The target is the DUF503 domain-containing protein. Structures and outcomes alike are computed from models, not measured, so every effect on binding described here is a prediction.

Target sequence, which may be one domain of the protein: MFELIIKAIEVQLFIFNAYSLKDKRSVVRSLIEKIKNRFNVSICETDNLSLWNKATIAIACVSNAAAHCDQIMDKVINFIDGDDRVEVTNISTIM

Starting nanobody, numbered sequentially along the chain shown: QVQLQESGGGLVQAGGSLRLTCALSERTDGIIALGWFRQPPGKEREFVASLSWRKGTAHYTDSVKGRFTISRDNAENTLYLQMNSLKTEDTAVYYCAAFVRDLSNPGIFYDYWGQGTQVTVSS

Predicted starting complex, target first:
Amino acid sequence: MFELIIKAIEVQLFIFNAYSLKDKRSVVRSLIEKIKNRFNVSICETDNLSLWNKATIAIACVSNAAAHCDQIMDKVINFIDGDDRVEVTNISTIM
Amino acid sequence: QVQLQESGGGLVQAGGSLRLTCALSERTDGIIALGWFRQPPGKEREFVASLSWRKGTAHYTDSVKGRFTISRDNAENTLYLQMNSLKTEDTAVYYCAAFVRDLSNPGIFYDYWGQGTQVTVSS
């Protein structure tokens, strides 16, 4: 019997130098594409904000080992934290 | 609640320098970032510079890069904007701002603003 592990987090971001929705969307889309290219996760922006310096991203991982999902999530969070365009303001577990 | 007060504005000739000062209240809990914004005559308020509280990283709008420097003094609880090589298009009311997370509900944050200081650059 294979164990099915699904982990999902919600990451809230403050975005520096975002004074149009176009600029905000450009930063968020760039970050999402970089994450998709480096990590085996499902990811999307979950919020269509009128707020120009705030974004919310949901990230999900599927594995047969909980430790594997935790390791991937830690790497993704560290990757986001290394992006100087954004500041992580909150992380919540969804699943 | 964070309170902000700007000073150091004035009239200066093009090519000159000014240093803006923003005094912060003693309460700095939850600050995400500090920033400088400006409102040119007849235009909307625009971003000038920001400073990440945790990382210390500075960000600038393109038109001020290499001329303006944002910094802070933690001992005096003060944010600065050093403005060099001033141009007439830098004429504006300058505002300092603080972006603060709600400590009880971290997904929520607030922005606090000073009253502004006028900078006028003459040719």

## Step 1: p.Arg54Tyr

The first substitution replaces Arg54 of the binder, in CDR2, with tyrosine. In the starting design, this arginine forms salt bridges with two acidic target residues, Asp81 at the end of a helix and Glu87 on a strand. Tyrosine is large and can form hydrogen bonds, but it carries no positive charge.

The result is a large predicted loss, and the starting design remains the running best. Tyr54 has no reliably modelled position against the target, so its new contacts can't be described. The likely reason is charge: an acidic patch loses its positive partner, and a neutral aromatic ring doesn't replace it.

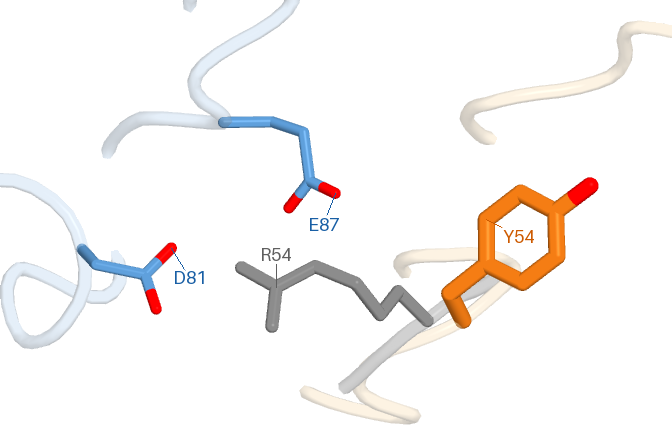
Close-up of p.Arg54Tyr near target residues Asp81 and Glu87, with the old side chain in gray, the new one in orange and the target's residues in blue. Only one of the repeated predictions is pictured each time, with dashes for its possible hydrogen bonds; some don't hold up in repeat predictions, and the text doesn't count them.

## Step 2: p.Thr57Ile

Also in CDR2, Thr57 of the binder lies against Asp84, a residue in a target loop. The substitution to isoleucine removes its hydroxyl group and adds hydrocarbon bulk.

Predicted binding is essentially unchanged, so the starting design stays the running best. Ile57 still rests against Asp84, and the binder's His59 gains a contact with the target's Asn17. Thr57 makes only a side-on contact with Asp84, with no hydrogen bond modelled, which probably explains why losing the hydroxyl matters so little.

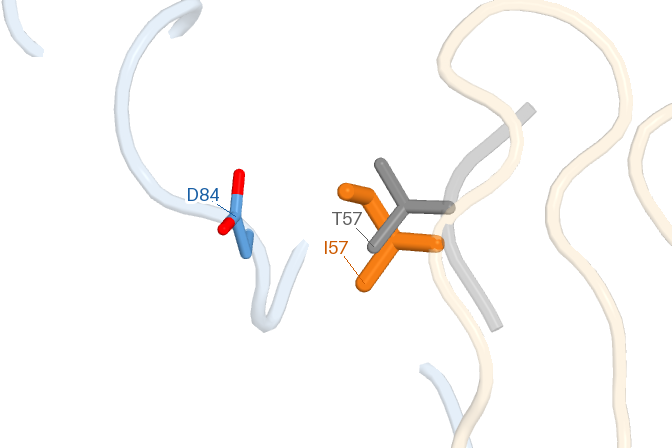
Close-up of p.Thr57Ile beside target residue Asp84.

## Step 3: p.Asp29Leu/p.Phe109Trp

Two substitutions arrive together. Asp29, in CDR1 of the binder, has no lasting contact with the target and becomes leucine. Phe109, in CDR3, lies against the target's Phe14 and Lys54, both on strands, and becomes tryptophan, the largest aromatic side chain.

This pair is predicted to bind more tightly, and both substitutions are carried forward in a new running best. Trp109 keeps Phe14 and Lys54 and also reaches Leu13, Asn53 and Thr89, while the binder's Ile32 gives up its contact with Thr89. Leu29 still doesn't touch the target in any lasting way. The wider aromatic surface of tryptophan is a plausible source of the gain, but the two changes are never separated, so the credit stays shared.

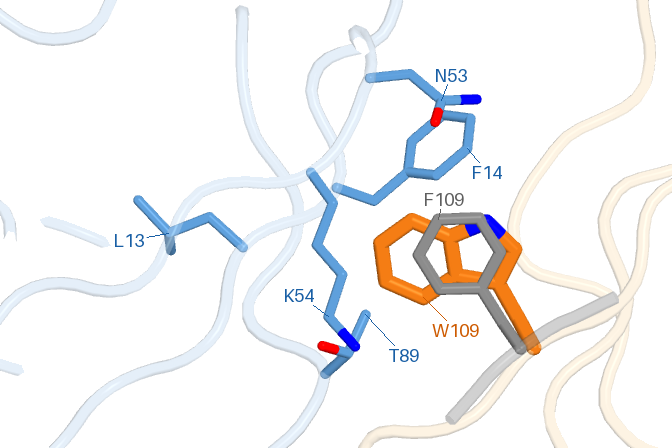
Close-up of p.Phe109Trp among target residues Leu13, Phe14, Asn53, Lys54 and Thr89.

## Step 4: p.Ser52Leu/p.Lys55Tyr

Both substitutions fall in CDR2. Ser52 of the binder, small and polar, sits against Phe16 in a target loop. In the running best, Lys55 forms a salt bridge with the target's Asp84, and it both touches Asp81 and hydrogen-bonds to that residue's main chain. Leucine replaces the serine, and tyrosine replaces the lysine.

Predicted binding is much weaker, and neither substitution is kept. Neither new side chain can be placed with confidence, so there are no new contacts to interpret. Replacing lysine removes a positive charge from acidic surroundings, which may contribute, but this pair alone can't show how much of the loss belongs to either position.

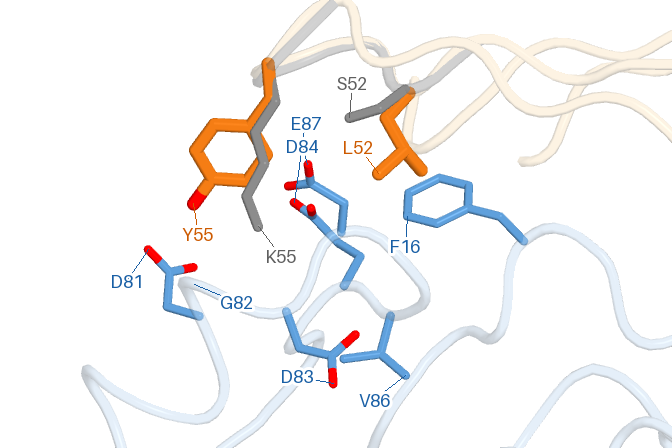
The p.Ser52Leu/p.Lys55Tyr variant laid onto the earlier design's pose, near target residues Phe16, Asp81, Gly82, Asp83, Asp84, Val86 and Glu87.

## Step 5: p.Ile108Asp

Ile108 of the binder lies in CDR3, next to Trp109, yet makes no lasting contact with the target. The substitution exchanges this greasy side chain for aspartate, which is shorter and negatively charged.

The prediction is a gain, and p.Ile108Asp joins the running best. Asp108 now forms a salt bridge with the target's Lys54, while Trp109 loses its contact with Leu13. The simplest inference is that a polar, acidic side chain suits the neighborhood of a lysine better than a hydrophobic one does.

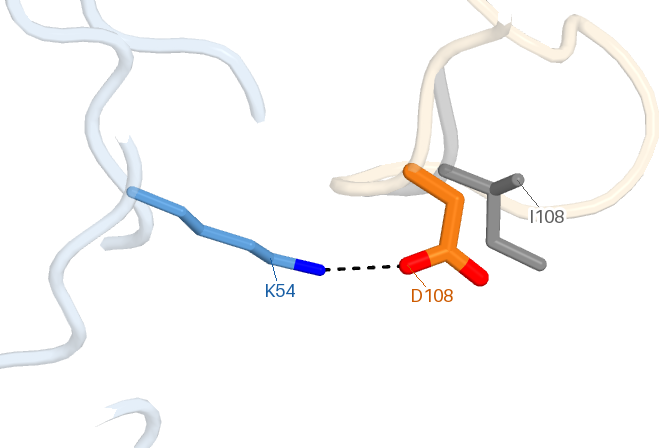
Close-up of p.Ile108Asp beside target residue Lys54.

## Step 6: p.Arg54Ala

Arg54 of the binder is varied again, this time to alanine. It still forms salt bridges with the target's Asp81 and Glu87. Alanine takes away nearly the whole side chain, and so tests the position without adding a new bulky group.

This variant is predicted to bind more weakly, and the running best keeps its arginine. Ala54 retains only a faint contact with Glu87. As with tyrosine in step 1, the likely cause is the loss of positive charge opposite the acidic residues, and here no added bulk can be blamed.

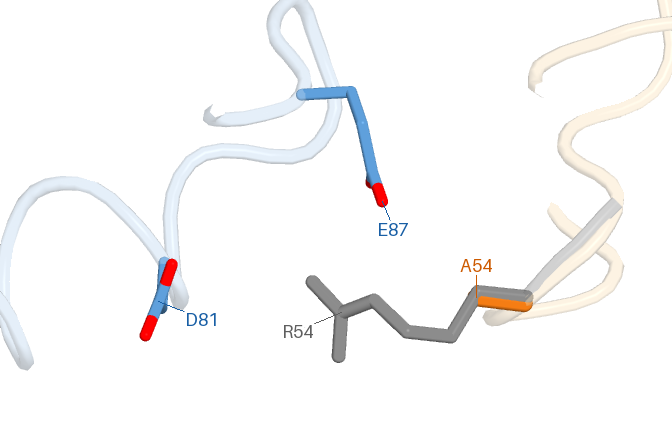
Close-up of p.Arg54Ala near target residues Asp81 and Glu87.

## Step 7: p.Ala33Leu

Ala33, in CDR1 of the binder, is a small hydrophobic residue set against the target's Phe14 and Phe16. Leucine is hydrophobic too, but considerably larger.

A large loss is predicted, and alanine stays. Leu33 touches the same two phenylalanines, but other contacts disappear: the binder's Ser50 no longer hydrogen-bonds to the main chain of Phe16, and Lys55 loses its salt bridge with Asp84. The side chain's character is unchanged, so size is the likelier problem, with leucine perhaps too bulky for the space that alanine fills.

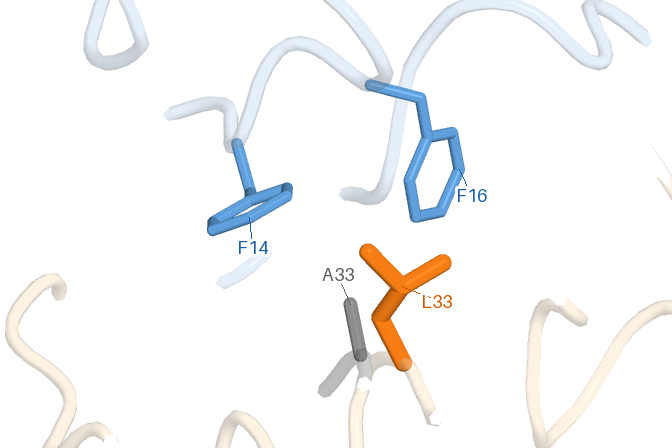
Close-up of p.Ala33Leu against target residues Phe14 and Phe16.

## Step 8: p.Gly107Leu

Gly107 is in CDR3 of the binder, between Pro106 and Asp108. Having no side chain, it contributes through its own backbone, which hydrogen-bonds to the target's Lys54. Leucine adds a branched hydrophobic group.

Binding is predicted to weaken, so the glycine is retained. The backbone hydrogen bond to Lys54 survives, and Leu107 also lies against Gln12 and Asn90 on the target's strands. Ile32 regains Thr89, and Lys55 gains a hydrogen bond to the main chain of Val86. In exchange, Lys55 loses its salt bridge with Asp84, Arg101 its hydrogen bond to the main chain of Val88, and Pro106 its contact with Asn90. One reading is that a hydrophobic side chain is poorly matched to polar Gln12 and Asn90.

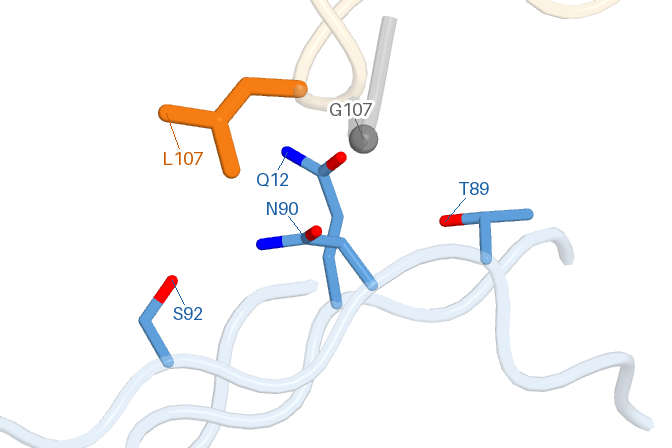
Close-up of p.Gly107Leu near target residues Gln12, Thr89, Asn90 and Ser92.

## Step 9: p.Thr57Met/p.Pro106Trp

One substitution is in CDR2 and the other in CDR3. Thr57 of the binder, resting against the target's Asp84, becomes methionine, which is longer and hydrophobic. Pro106, resting against Asn90, becomes tryptophan, which is far larger.

Together they give a predicted loss, and neither is carried forward. Met57 still touches Asp84 and Trp106 still touches Asn90, so the contacts don't explain the result. Nor does the pair reveal which change is responsible.

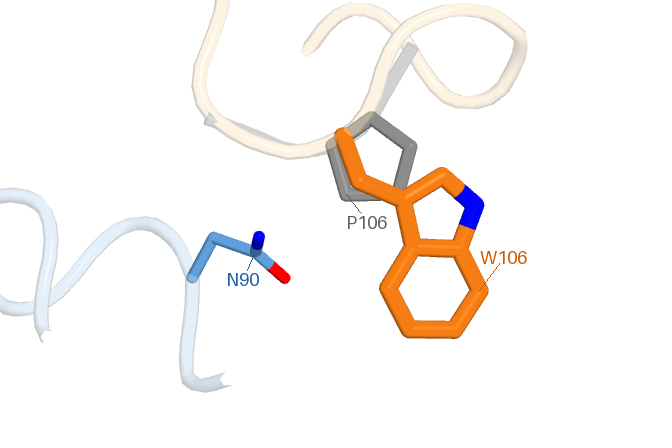
Close-up of p.Pro106Trp beside target residue Asn90.

## Step 10: p.Gly107Asn

Gly107 of the binder, whose backbone hydrogen-bonds to the target's Lys54, is now replaced by asparagine. This side chain is polar, and so better matched than leucine to the nearby Gln12 and Asn90.

Predicted binding is nevertheless weaker, and Gly107 stays in the running best. Asn107 keeps the backbone hydrogen bond to Lys54, adds a hydrogen bond to Asn90 and touches Gln12, while Ile32 regains Thr89. Ser50 loses its hydrogen bond to the main chain of Phe16. Since a polar side chain doesn't help here either, hydrophobicity alone can't account for the loss in step 8. It may be that any side chain at this position costs more than its contacts return.

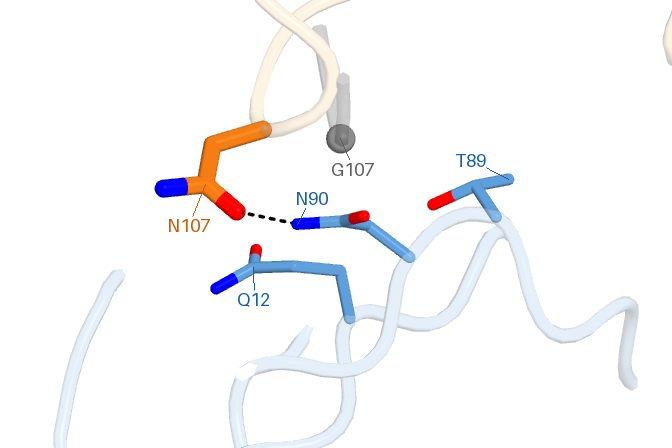
Close-up of p.Gly107Asn near target residues Gln12, Thr89 and Asn90.

## Step 11: p.Asp108Ser

Asp108, the CDR3 residue introduced in step 5, forms a salt bridge with the target's Lys54. Serine is smaller and uncharged, but still polar.

No meaningful change is predicted, and the running best keeps aspartate. Ser108 exchanges the salt bridge for a hydrogen bond to the same lysine. This suggests that a polar partner for Lys54 may be enough, and that a full negative charge isn't strictly needed.

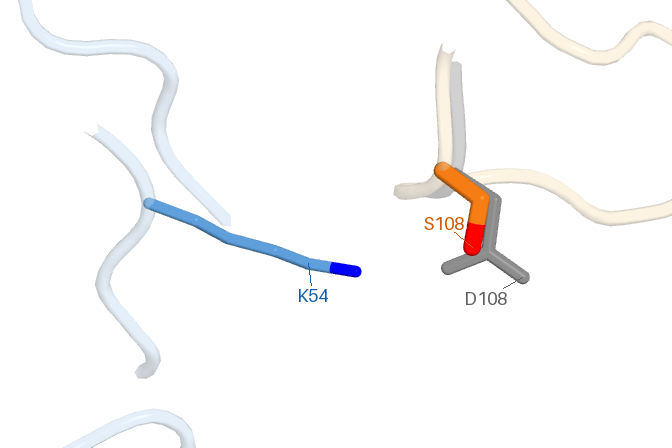
Close-up of p.Asp108Ser beside target residue Lys54.

## Step 12: p.Ser52Val

Ser52, the CDR2 residue lying against the target's Phe16, is now changed alone. Valine is only modestly larger than serine, but it exchanges a hydroxyl group for hydrocarbon.

The predicted loss is large, and serine remains. Val52 still touches Phe16, so the listed contacts don't explain the size of the effect. A cautious inference is that this spot favors a small, polar side chain. The result also shows that changing Ser52 by itself can be very costly, although the share of Lys55 in step 4 remains unknown.

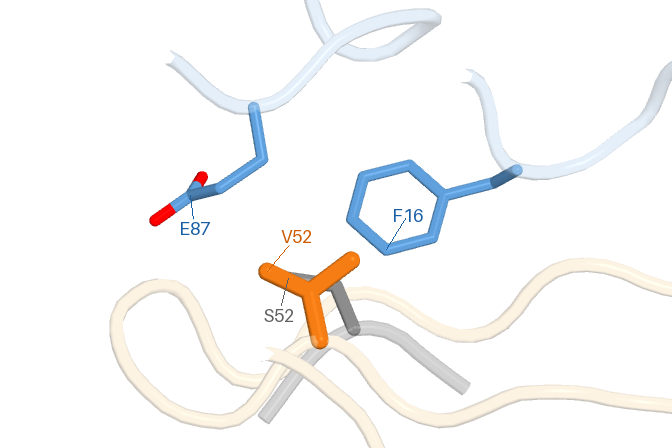
Close-up of p.Ser52Val near target residues Phe16 and Glu87.

## Step 13: p.Ile32Val/p.Arg101Tyr

This pair joins CDR1 and CDR3. Ile32 of the binder lies against the target's Phe14 and Glu87, and becomes the slightly smaller valine. Arg101 forms a salt bridge with Glu87 and hydrogen-bonds to the main chain of Val88, and it becomes tyrosine.

The double variant is predicted to bind more weakly, so both original residues stay. Val32 keeps the contacts of isoleucine. Tyr101 replaces the salt bridge with a hydrogen bond to Glu87 and touches Thr89, but no longer reaches the main chain of Val88. Losing a charged pairing might seem to be the cause, yet two positions changed at once and the question stays open.

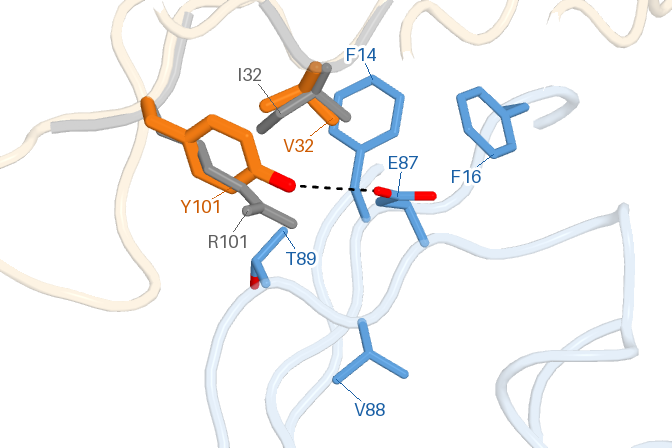
Close-up of p.Ile32Val/p.Arg101Tyr near target residues Phe14, Phe16, Glu87, Val88 and Thr89.

## Step 14: p.Arg101Leu

Arg101 of the binder is now varied alone. Leucine can't reproduce either its salt bridge with the target's Glu87 or its hydrogen bond to the main chain of Val88.

Even so, predicted binding holds about level, and the running best is unchanged. Leu101 lies against Thr89 instead. Arg54 also pairs with Glu87, which may be why the second positive charge can be spared. The loss in step 13 therefore can't be put down simply to the missing arginine: tyrosine itself, the change at Ile32 or the combination could be responsible.

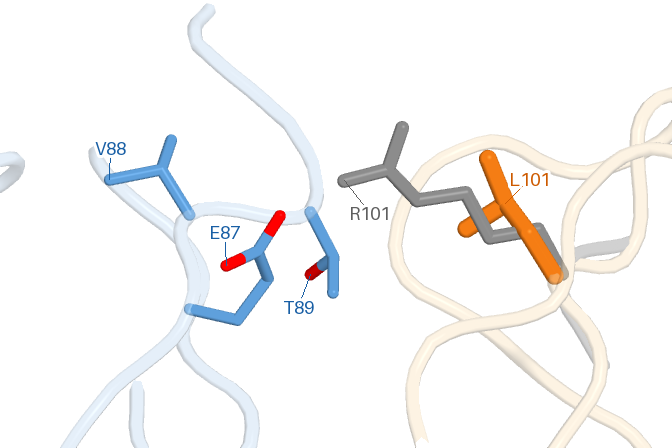
Close-up of p.Arg101Leu near target residues Glu87, Val88 and Thr89.

## Step 15: p.Ser50Ile

Ser50 lies in CDR2 of the binder, where its side chain hydrogen-bonds to the main chain of the target's Phe16. Isoleucine can't make that bond, but offers a much larger hydrophobic surface.

The model predicts stronger binding, and p.Ser50Ile enters the running best. Ile50 gives up the hydrogen bond and lies against both Phe14 and Phe16. Hydrophobic contact with these aromatic residues probably outweighs the lost polar one. The contrast with Ser52, just two positions along, shows how local such preferences can be.

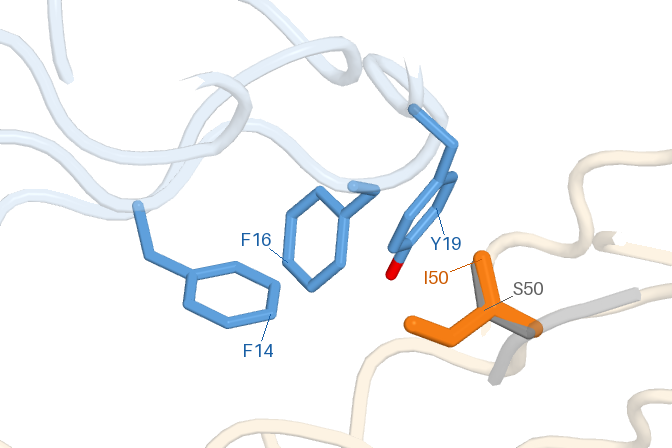
Close-up of p.Ser50Ile near target residues Phe14, Phe16 and Tyr19.

## Step 16: p.Gly107His

Gly107 of the binder, still joined to the target's Lys54 through a backbone hydrogen bond, is replaced by histidine. The new side chain is bulky, polar and aromatic.

Again the prediction is a loss, and glycine is kept. His107 hydrogen-bonds to Asn90, but the backbone hydrogen bond to Lys54 disappears, as does the salt bridge between Arg101 and Glu87. Ile32 regains Thr89. With leucine, asparagine and histidine all predicted to be worse, the shared feature is the presence of a side chain, which this position seems to tolerate poorly.

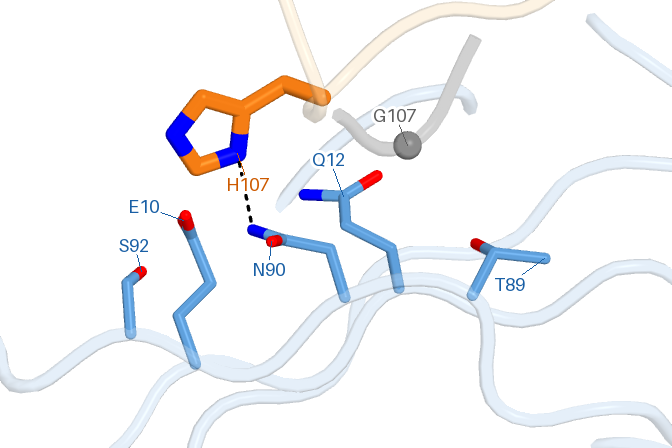
Close-up of p.Gly107His near target residues Glu10, Gln12, Thr89, Asn90 and Ser92.

## Step 17: p.Thr57Ile

The substitution from step 2 returns in a changed setting, since the running best now carries Leu29, Ile50, Asp108 and Trp109. Thr57 of the binder still rests against the target's Asp84.

The prediction is again roughly neutral, and threonine stays. Ile57 keeps the contact with Asp84. Agreement between the two settings supports the inference that the threonine hydroxyl contributes little here.

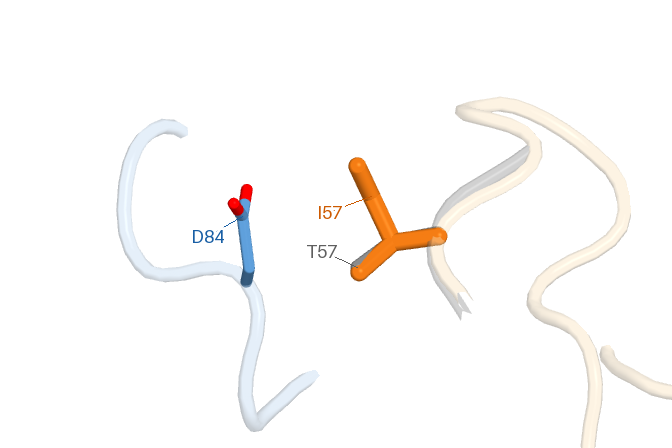
Close-up of p.Thr57Ile beside target residue Asp84 in the later design.

## Step 18: p.Phe99Trp

Phe99, in CDR3 of the binder, lies against the target's Phe14. Tryptophan keeps the aromatic character and adds size.

Predicted binding barely differs, so phenylalanine remains in the running best. Trp99 touches Phe14 just as its predecessor does. The extra ring brings no new listed partner, which probably explains the lack of a gain.

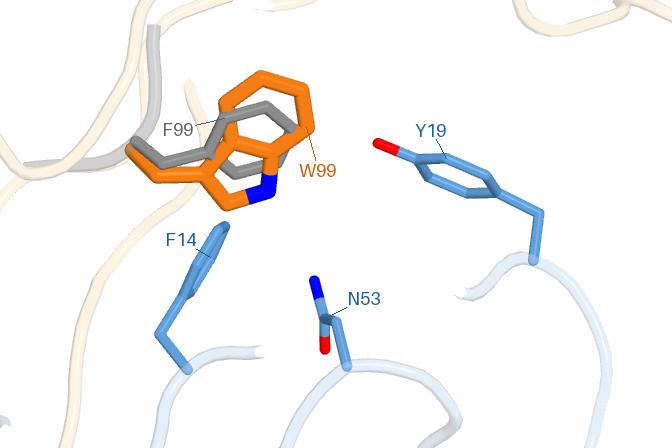
Close-up of p.Phe99Trp near target residues Phe14, Tyr19 and Asn53.

## The overall best

The overall best is the design reached in step 15, which carries p.Asp29Leu/p.Ser50Ile/p.Ile108Asp/p.Phe109Trp. It is predicted to bind far more tightly than the starting nanobody, though its interface is modelled with only moderate confidence.

Final nanobody: QVQLQESGGGLVQAGGSLRLTCALSERTLGIIALGWFRQPPGKEREFVAILSWRKGTAHYTDSVKGRFTISRDNAENTLYLQMNSLKTEDTAVYYCAAFVRDLSNPGDWYDYWGQGTQVTVSS

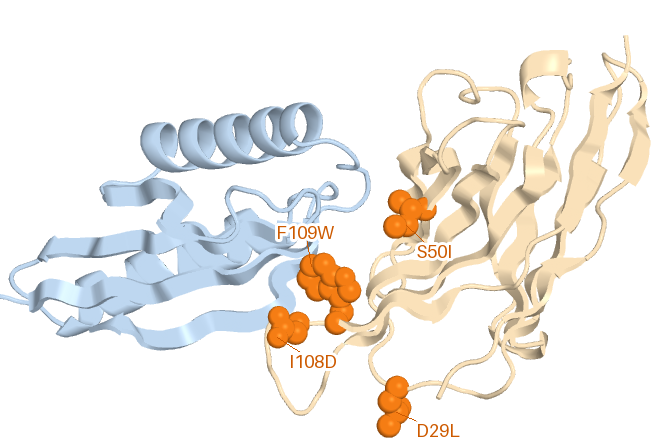
The whole final complex, with the target in pale blue, the binder in pale orange and the side chains that differ from the start as orange spheres.

## What this target wants from a binder

The predictions favor a binder that matches two kinds of surface: an aromatic patch around the target's Phe14 and Phe16, and a charged rim formed by Asp81, Asp84, Glu87 and Lys54.

For the aromatic patch, they favor a sizable hydrophobic side chain at position 50 and an aromatic one at 99, where phenylalanine and tryptophan perform alike. Tryptophan at 109 is also favored, although its benefit was only seen together with p.Asp29Leu. Hydrophobic bulk isn't welcome everywhere: position 33 favors small alanine over leucine, and position 52 favors serine over valine.

On the charged rim, arginine at 54 is the clearest need, since both tyrosine and alanine are predicted to weaken binding. Lysine at 55 has suitable charge for its acidic neighbors, but its importance was never tested alone. Position 108 favors a polar partner for Lys54, with aspartate and serine about equal. Arginine at 101 appears replaceable by leucine, while tyrosine there remains doubtful because it was tested only alongside p.Ile32Val.

Position 107 is best left as glycine, as every side chain tried there is predicted to cost affinity. Position 57 accepts threonine or isoleucine equally, while methionine at 57 and tryptophan at 106 carry an unresolved joint penalty. The broader lesson is that added contacts don't guarantee a predicted gain: a new side chain must suit its partner in charge, polarity and size without disturbing what already works.